Mutating a minibinder against ribosomal protein bS6

The target is bacterial small ribosomal subunit protein bS6: MSEGGNLRKYELMVIHRPATAEDDVRSHIEEVNKAISDVGTLTTTDFWGKRRFAYEIEKVNEGFYSVFDFEGDNDLLDTLNRSLTLHDAVMRHKIVRMDEN

The starting design is an 84-residue minibinder: EKKFKNFREMINYIYDLIKDYIDDDKKEYLKSLKKKGEKEALASARFFLGLFLPDDKVKVSPEIMSKLEEIYRRLRRALRKLEQ

Predicted structure:
Amino acid sequence: MSEGGNLRKYELMVIHRPATAEDDVRSHIEEVNKAISDVGTLTTTDFWGKRRFAYEIEKVNEGFYSVFDFEGDNDLLDTLNRSLTLHDAVMRHKIVRMDEN
Amino acid sequence: EKKFKNFREMINYIYDLIKDYIDDDKKEYLKSLKKKGEKEALASARFFLGLFLPDDKVKVSPEIMSKLEEIYRRLRRALRKLEQ
């Protein structure tokens, strides 16, 4: 099956709620890794662990940080955005386009 | 592409883009980064934007969002150079 759109480089940031068990965070990170690698190319996954914020954001001063560098098309972005929005343990996520065009 | 004379100018640019959307604690945090060494300041700015960009409660214009994403890419590029 031919690929539908242009492949672009992205960085995904995911913040999991601090009360989430670390094993559950790591399991979800592996699910994200698989979702990306199934249809795109996963370059790196960087798990920062639980981080304390320098200031309080929305009554939360810590959370688990993960950063995924990958290549994918718009269908992958839609899949990731929807999946992460619906996930109960995910407090925030953001995908940023990283190539220069 | 916006050119910055130094990392403190980059911090000032970020501040000016978002100052109306953040409280005094976050404003003081951003200002404090200008007193750090370049690598630490850029790393802290990247982390700060990582908290700000996903925040659904803050509705910045598409123009501001585009500029913030460009700055995020610039921070990533600058940090990679400093780590070589």
């Amino acid at each position: 099956m031919s690929e539908g759109g242009n492949l672009r480089k992205y960085e995904l940031m995911v913040i999991h709620r601090p009360a989430t068990a670390e094993d559950d965070v790591r399991s979800h990170i592996e699910e994200v890794n698989k979702a990306i690698s199934d249809v795109g190319t996963l370059t790196t996954t960087d798990f920062w662990g639980k981080r304390r914020f320098a200031y309080e954001i929305e009554k939360v001063n810590e959370g688990f940080y993960s950063v995924f560098d990958f290549e994918g098309d718009n269908d992958l972005l839609d899949t990731l955005n929807r999946s992460l929005t619906l996930h109960d343990a995910v407090m925030r996520h953001k995908i940023v386009r990283m190539d220069e065009n | 592409e916006k050119k910055f004379k130094n990392f403190r100018e980059m911090i000032n640019y970020i501040y000016d883009l978002i100052k109306d959307y953040i409280d005094d604690d976050k404003k003081e945090y951003l200002k404090s980064l200008k007193k750090k060494g370049e690598k630490e300041a850029l790393a802290s700015a990247r982390f700060f934007l990582g908290l700000f960009l996903p925040d659904d409660k803050v509705k910045v214009s598409p123009e501001i969002m585009s500029k913030l994403e460009e700055i995020y890419r610039r921070l990533r590029r600058a940090l990679r150079k400093l780590e070589q």

The site is a set of target strands and their adjoining loops. It offers aromatic side chains (W48, F53, Y55, Y65), other nonpolar ones (M13, I15, V96, M98) and charges of both signs (E11, D69, R92, K94). The binder meets it with helices 3 and 4, while helix 2 lies beside target A54 and Y55. All structures and outcomes here are computed, and none has been confirmed by experiment. Each round mutates the baseline, the best design so far.

Round 1 makes P54N and D55R. Binder P54 rests against target R92, H93 and K94, and binder D55 forms a salt bridge with R92. The result is a large predicted loss, with no reliable pose. An arginine facing target R92 probably turns attraction into repulsion, though the asparagine may contribute.

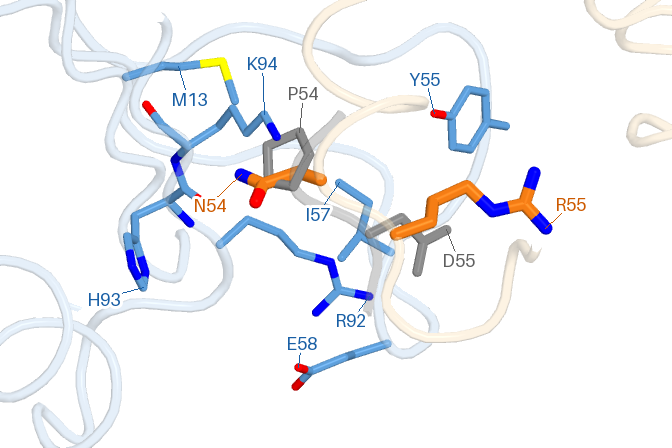
P54N and D55R near target R92, H93 and K94, with old side chains gray, new ones orange and target residues blue. Each close-up shows one of several predicted models, with close polar atoms joined by dashes; the text follows the consensus of the predictions, so the two can differ.

Round 2 makes K26A and Y29E in helix 2, where the lysine touches target Y55 and the tyrosine target A54. The pair is computed to be favorable and joins the baseline. Both new residues only graze that loop, and binder L51 loses contacts, but binder R46 reaches target W48, binder D56 pairs with target R92, and binder R73 hydrogen-bonds to the target's E100 backbone. Smaller side chains may let the binder settle differently.

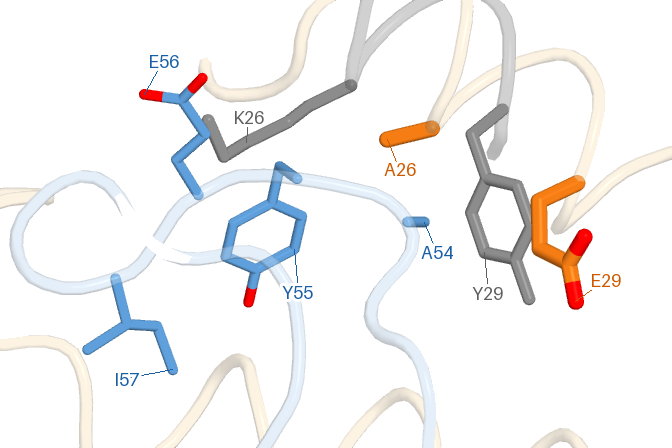
K26A and Y29E near target A54 and Y55.

Round 3 combines L53F and Y72E. The leucine lightly touches target M13, K94 and V96; the tyrosine, in helix 4, hydrogen-bonds to target E11 and lies against M13 and M98. The variant scores far below the baseline and cannot be placed confidently. Glutamate likely suits neither the acidic E11 nor the methionines, although its effect is not isolated.

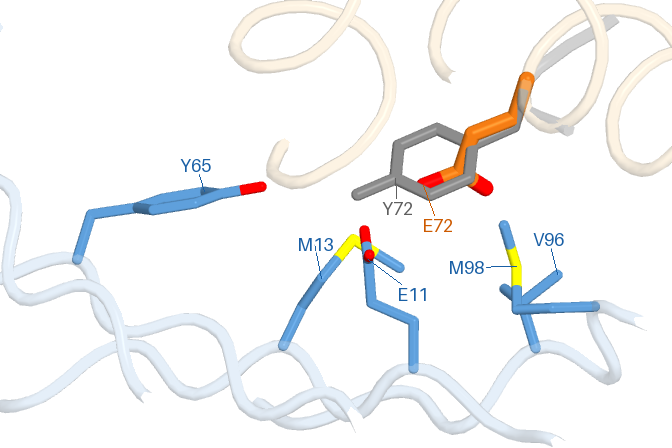
Y72E laid onto the earlier design's pose, with target E11, M13 and M98.

Round 4 tries E29A and F52W. The glutamate grazes target A54, and the phenylalanine has a backbone hydrogen bond with target Y55. Together they are predicted to weaken binding. Tryptophan keeps that bond and leans on Y55, and alanine meets target A54, but the binder's R46 contact with target W48 and D56 bridge to target R92 disappear. Closer packing at this loop may cost contacts elsewhere.

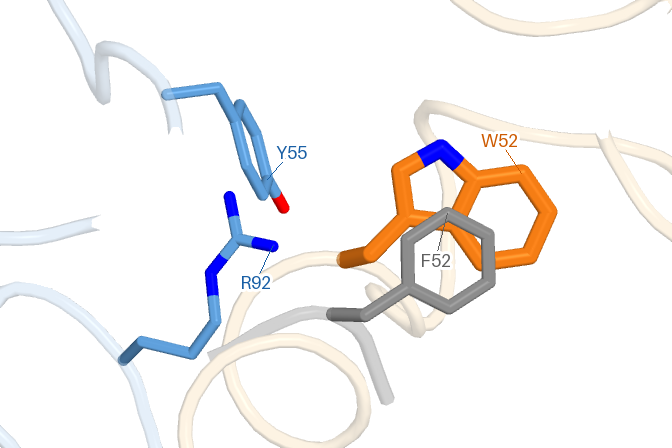
F52W with target Y55 and R92.

Round 5 pairs F47D with Y72E. Binder F47, in helix 3, sits among target W48, R51 and Y65, and binder Y72 against target E11, M13 and M98. The change is computed to be strongly unfavorable, leaving no dependable pose. Replacing two packed rings with carboxylates, which are costly to remove from water, is a plausible cause.

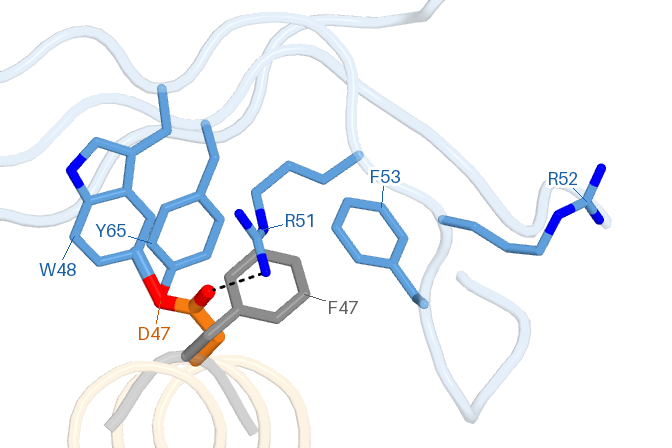
F47D near target W48, R51 and Y65.

Round 6 makes F47P and E69V, replacing the same ring and a helix 4 glutamate that bridges to target K94 and touches V96. A predicted loss follows. The pose shifts, proline only brushes target R51 and R52, valine hardly reaches V96, and binder R46 parts from target E11. The missing ring, the missing charge and proline's strain on a helix could each contribute.

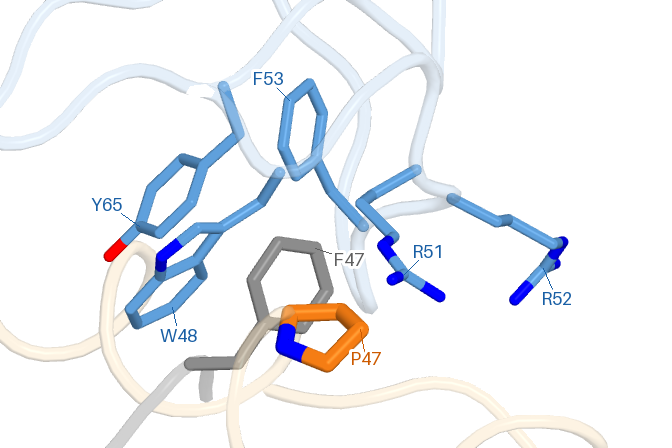
F47P with target W48, R51, R52 and Y65.

Round 7 introduces L51F and E69W. Binder L51, in helix 3, contacts target F53 and Y65 and has a backbone hydrogen bond with Y55; binder E69 pairs with target K94. Binding is predicted to weaken sharply, and no convincing pose emerges. The larger rings may crowd the interface, and tryptophan cannot replace the salt bridge.

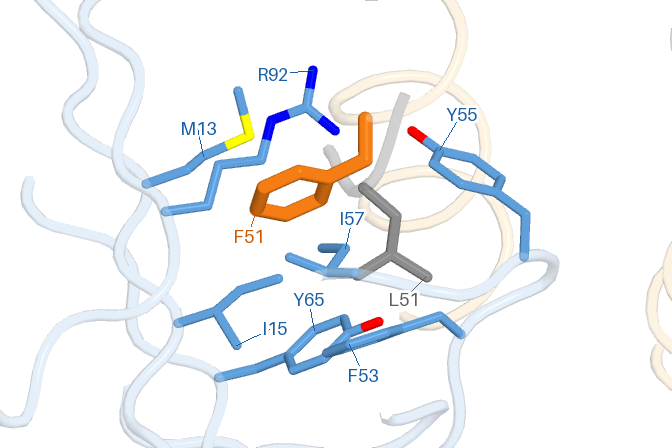
L51F near target I15, F53 and Y65.

Round 8 makes D25F in helix 2 and G50M in helix 3. The aspartate skims target A54, and the glycine target M13, I15 and Y65. This variant scores below the baseline. Phenylalanine now rests on target A54 and methionine on M13, yet binder D56 loses its bridge to target R92 and binder R73 leaves target E100. Added bulk may displace neighboring contacts.

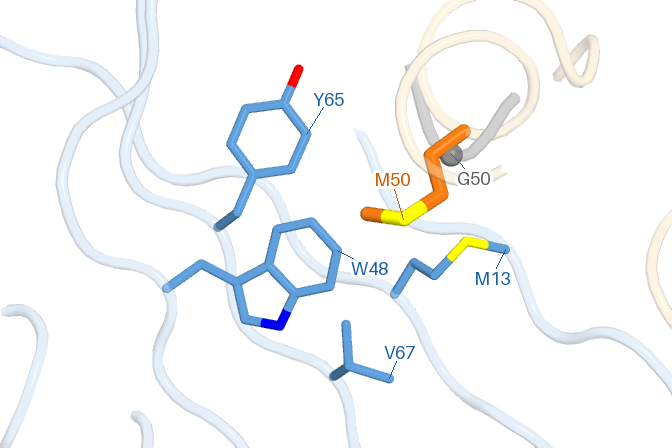
G50M with target M13, Y65 and V67.

Round 9 tests D25E and F47W, changing the aspartate near target A54 and the ring among target W48, R51 and Y65. The combination is computed to be unfavorable. Glutamate makes no lasting contact, and tryptophan keeps W48 and R51 but loses Y65, suggesting that phenylalanine fits this patch better.

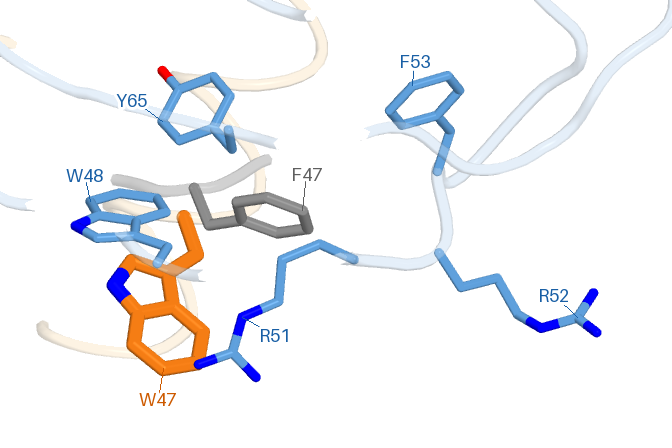
F47W near target W48, R51 and Y65.

Round 10 makes L51Q and E69G, replacing the leucine against target F53 and Y65 and the glutamate paired with target K94. The predicted loss is large, and the binder's placement becomes uncertain. A polar amide probably suits the aromatic patch poorly, while glycine removes a charge and may loosen helix 4.

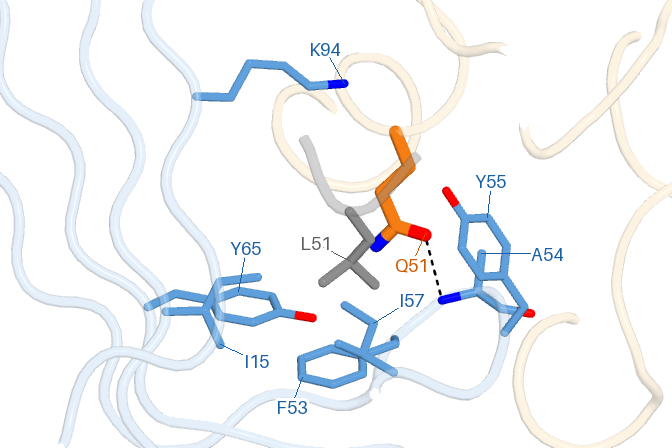
L51Q with target I15, F53 and Y65.

Round 11 joins F52L to Y72E. The phenylalanine has its backbone bond with target Y55, and the tyrosine contacts target E11, M13 and M98. The design scores far below the baseline, without a reliable pose. Y72E has now given this result with three different partners, which implicates it, though it is never tested alone.

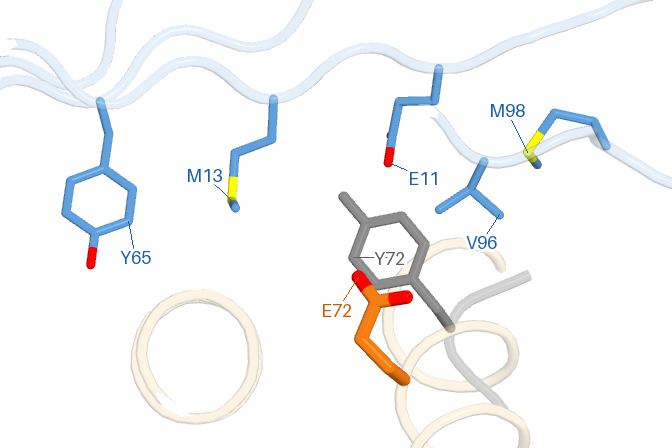
Y72E near target E11, M13 and M98.

Round 12 makes L51V and P54A in helix 3, where leucine touches target F53 and Y65 and proline touches target R92, H93 and K94. The result is a large predicted gain, and both mutations enter the baseline. Valine sits against target I15 and F53, alanine only grazes I15 and the proline's former partners, and binder F48 reaches target A54. A compact nonpolar side chain may fit better, and removing proline may relax the helix; their shares cannot be separated.

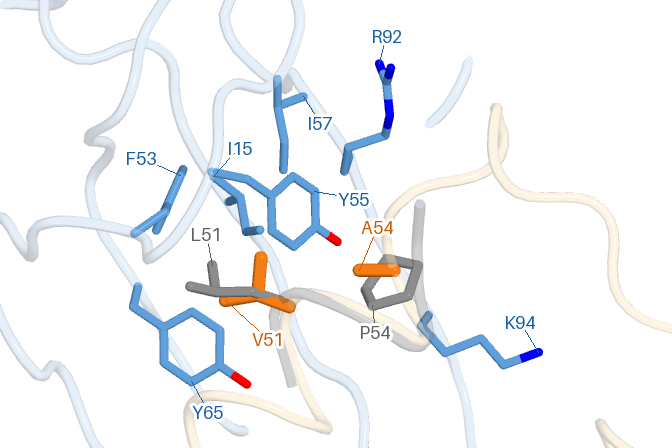
L51V and P54A with target I15, F53, R92 and K94.

Round 13 tries D56Y and Y72N. The aspartate, in a binder loop, bridges to target R92; the tyrosine spans target E11, M13 and M98. The pair is computed to be strongly unfavorable. Asparagine keeps a hydrogen bond to E11 but loses the methionines, and binder Y56 touches target R92 without a salt bridge. The hydrogen bond alone seems insufficient at position 72, though the lost charge may also matter.

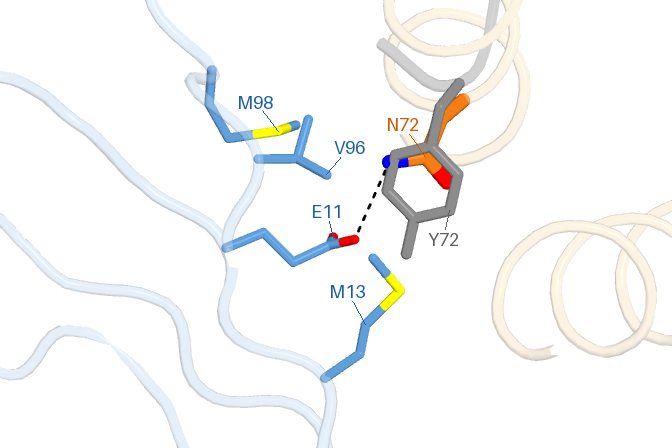
Y72N near target E11, M13 and M98.

Round 14 makes E29Y, restoring the starting residue, and R77E in helix 4. Binder E29 now rests on target A54, and binder R77 just reaches target E100. Binding is predicted to weaken. Tyrosine keeps the A54 contact, the new glutamate finds no steady partner, and binder E70 and R73 lose contacts with target N101 and E100, respectively. Negative charge near E100 may repel the target's tail.

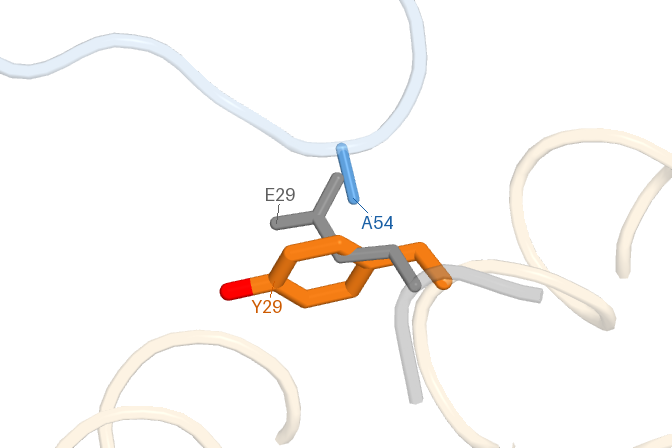
E29Y with target A54.

Round 15 combines A43S in helix 3 with M65E in helix 4. The alanine has no regular target contact, and the methionine brushes target K94. The variant scores level with the baseline and is not kept. Serine stays out of contact, while glutamate bridges to K94, perhaps adding little because binder E69 already pairs with it.

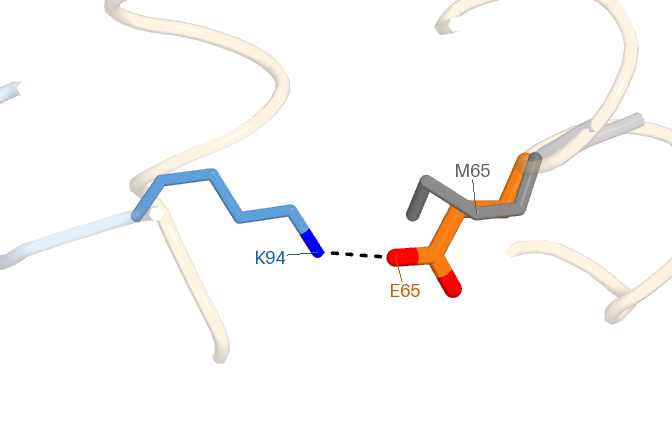
M65E with target K94.

Round 16 repeats A43S, away from the contacts, with E70D, shortening a helix 4 side chain that touches target N101. Predicted binding is essentially unchanged, and the baseline stays. Neither new residue holds a contact; binder R73 loses its bond to target N101, and binder R80 its bridge to target D69. These peripheral interactions appear dispensable.

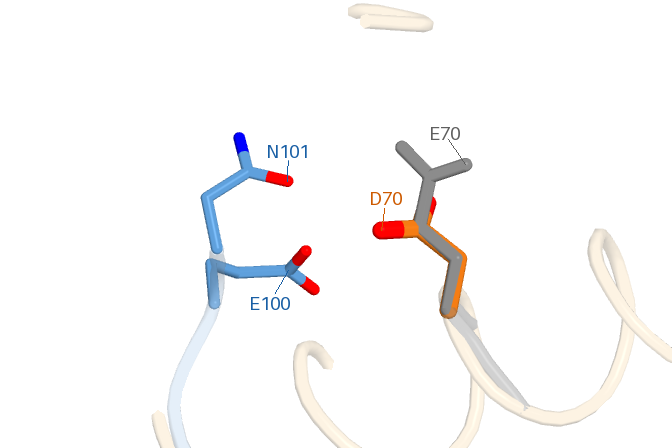
E70D near target E100 and N101.

Round 17 makes D25T and K57D. The aspartate has no steady partner, and the lysine, in a binder loop, skims target R92. The pair is computed to be about neutral and is not carried forward. Threonine grazes target A54, and binder D57 bridges to R92 as binder D56 gives up its bridge, probably an even exchange.

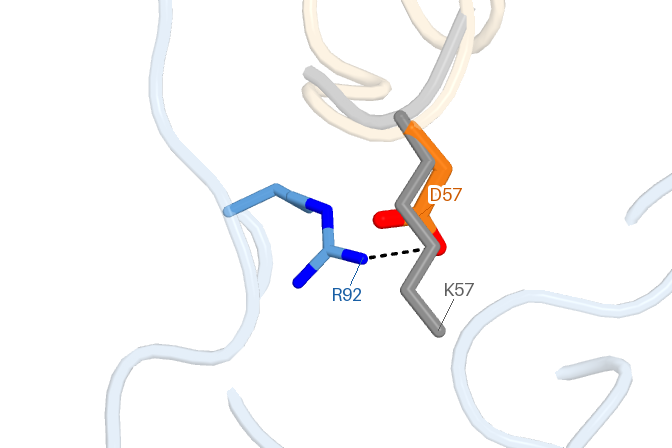
K57D with target R92.

Round 18 tests A26I and R46A. The alanine touches target A54; the arginine, in helix 3, bridges to target E11 and lies against W48. The outcome is a predicted loss. Isoleucine adds contact with target Y55, but the new alanine only brushes target Y65, and binder R76 loses its bridge to target D69. Extra loop packing apparently does not repay the lost charge pairs.

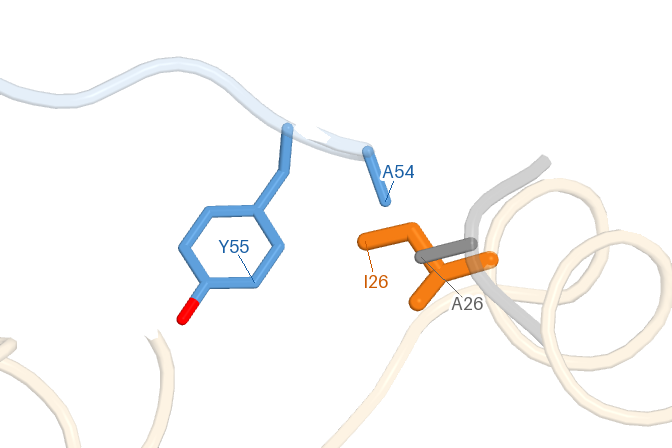
A26I near target A54 and Y55.

The best design overall comes from round 12. It carries K26A, Y29E, L51V and P54A, scores far above the start and has a confidently predicted interface: EKKFKNFREMINYIYDLIKDYIDDDAKEELKSLKKKGEKEALASARFFLGVFLADDKVKVSPEIMSKLEEIYRRLRRALRKLEQ

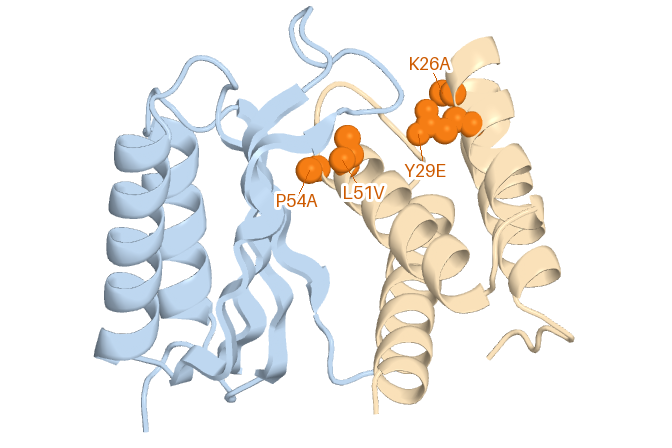
The final complex, with the target pale blue, the binder pale orange and side chains that differ from the start as orange spheres.

The predictions favor a binder with two aromatic anchors: F47 against target W48, R51, F53 and Y65, and Y72, which both hydrogen-bonds to target E11 and covers M13 and M98. They also favor a compact valine at binder position 51, facing target I15 and F53, together with alanine at 54, and alanine and glutamate at binder positions 26 and 29. Complementary charges surround this core. Binder R46 and R76 meet target E11, with R76 also reaching target D69; binder R73 meets target E100, binder D55 and D56 meet target R92, and binder E69 meets target K94.

Because mutations come in pairs, preferences at single positions remain inferences. The predictions argue against replacing either anchor, putting a bulky ring or polar amide at binder position 51, enlarging binder G50, or facing target E11, R92 or E100 with a like charge. Further acids near already paired target bases bring no predicted gain, and extra packing on target A54 and Y55 is not favored when it costs contacts along the strands.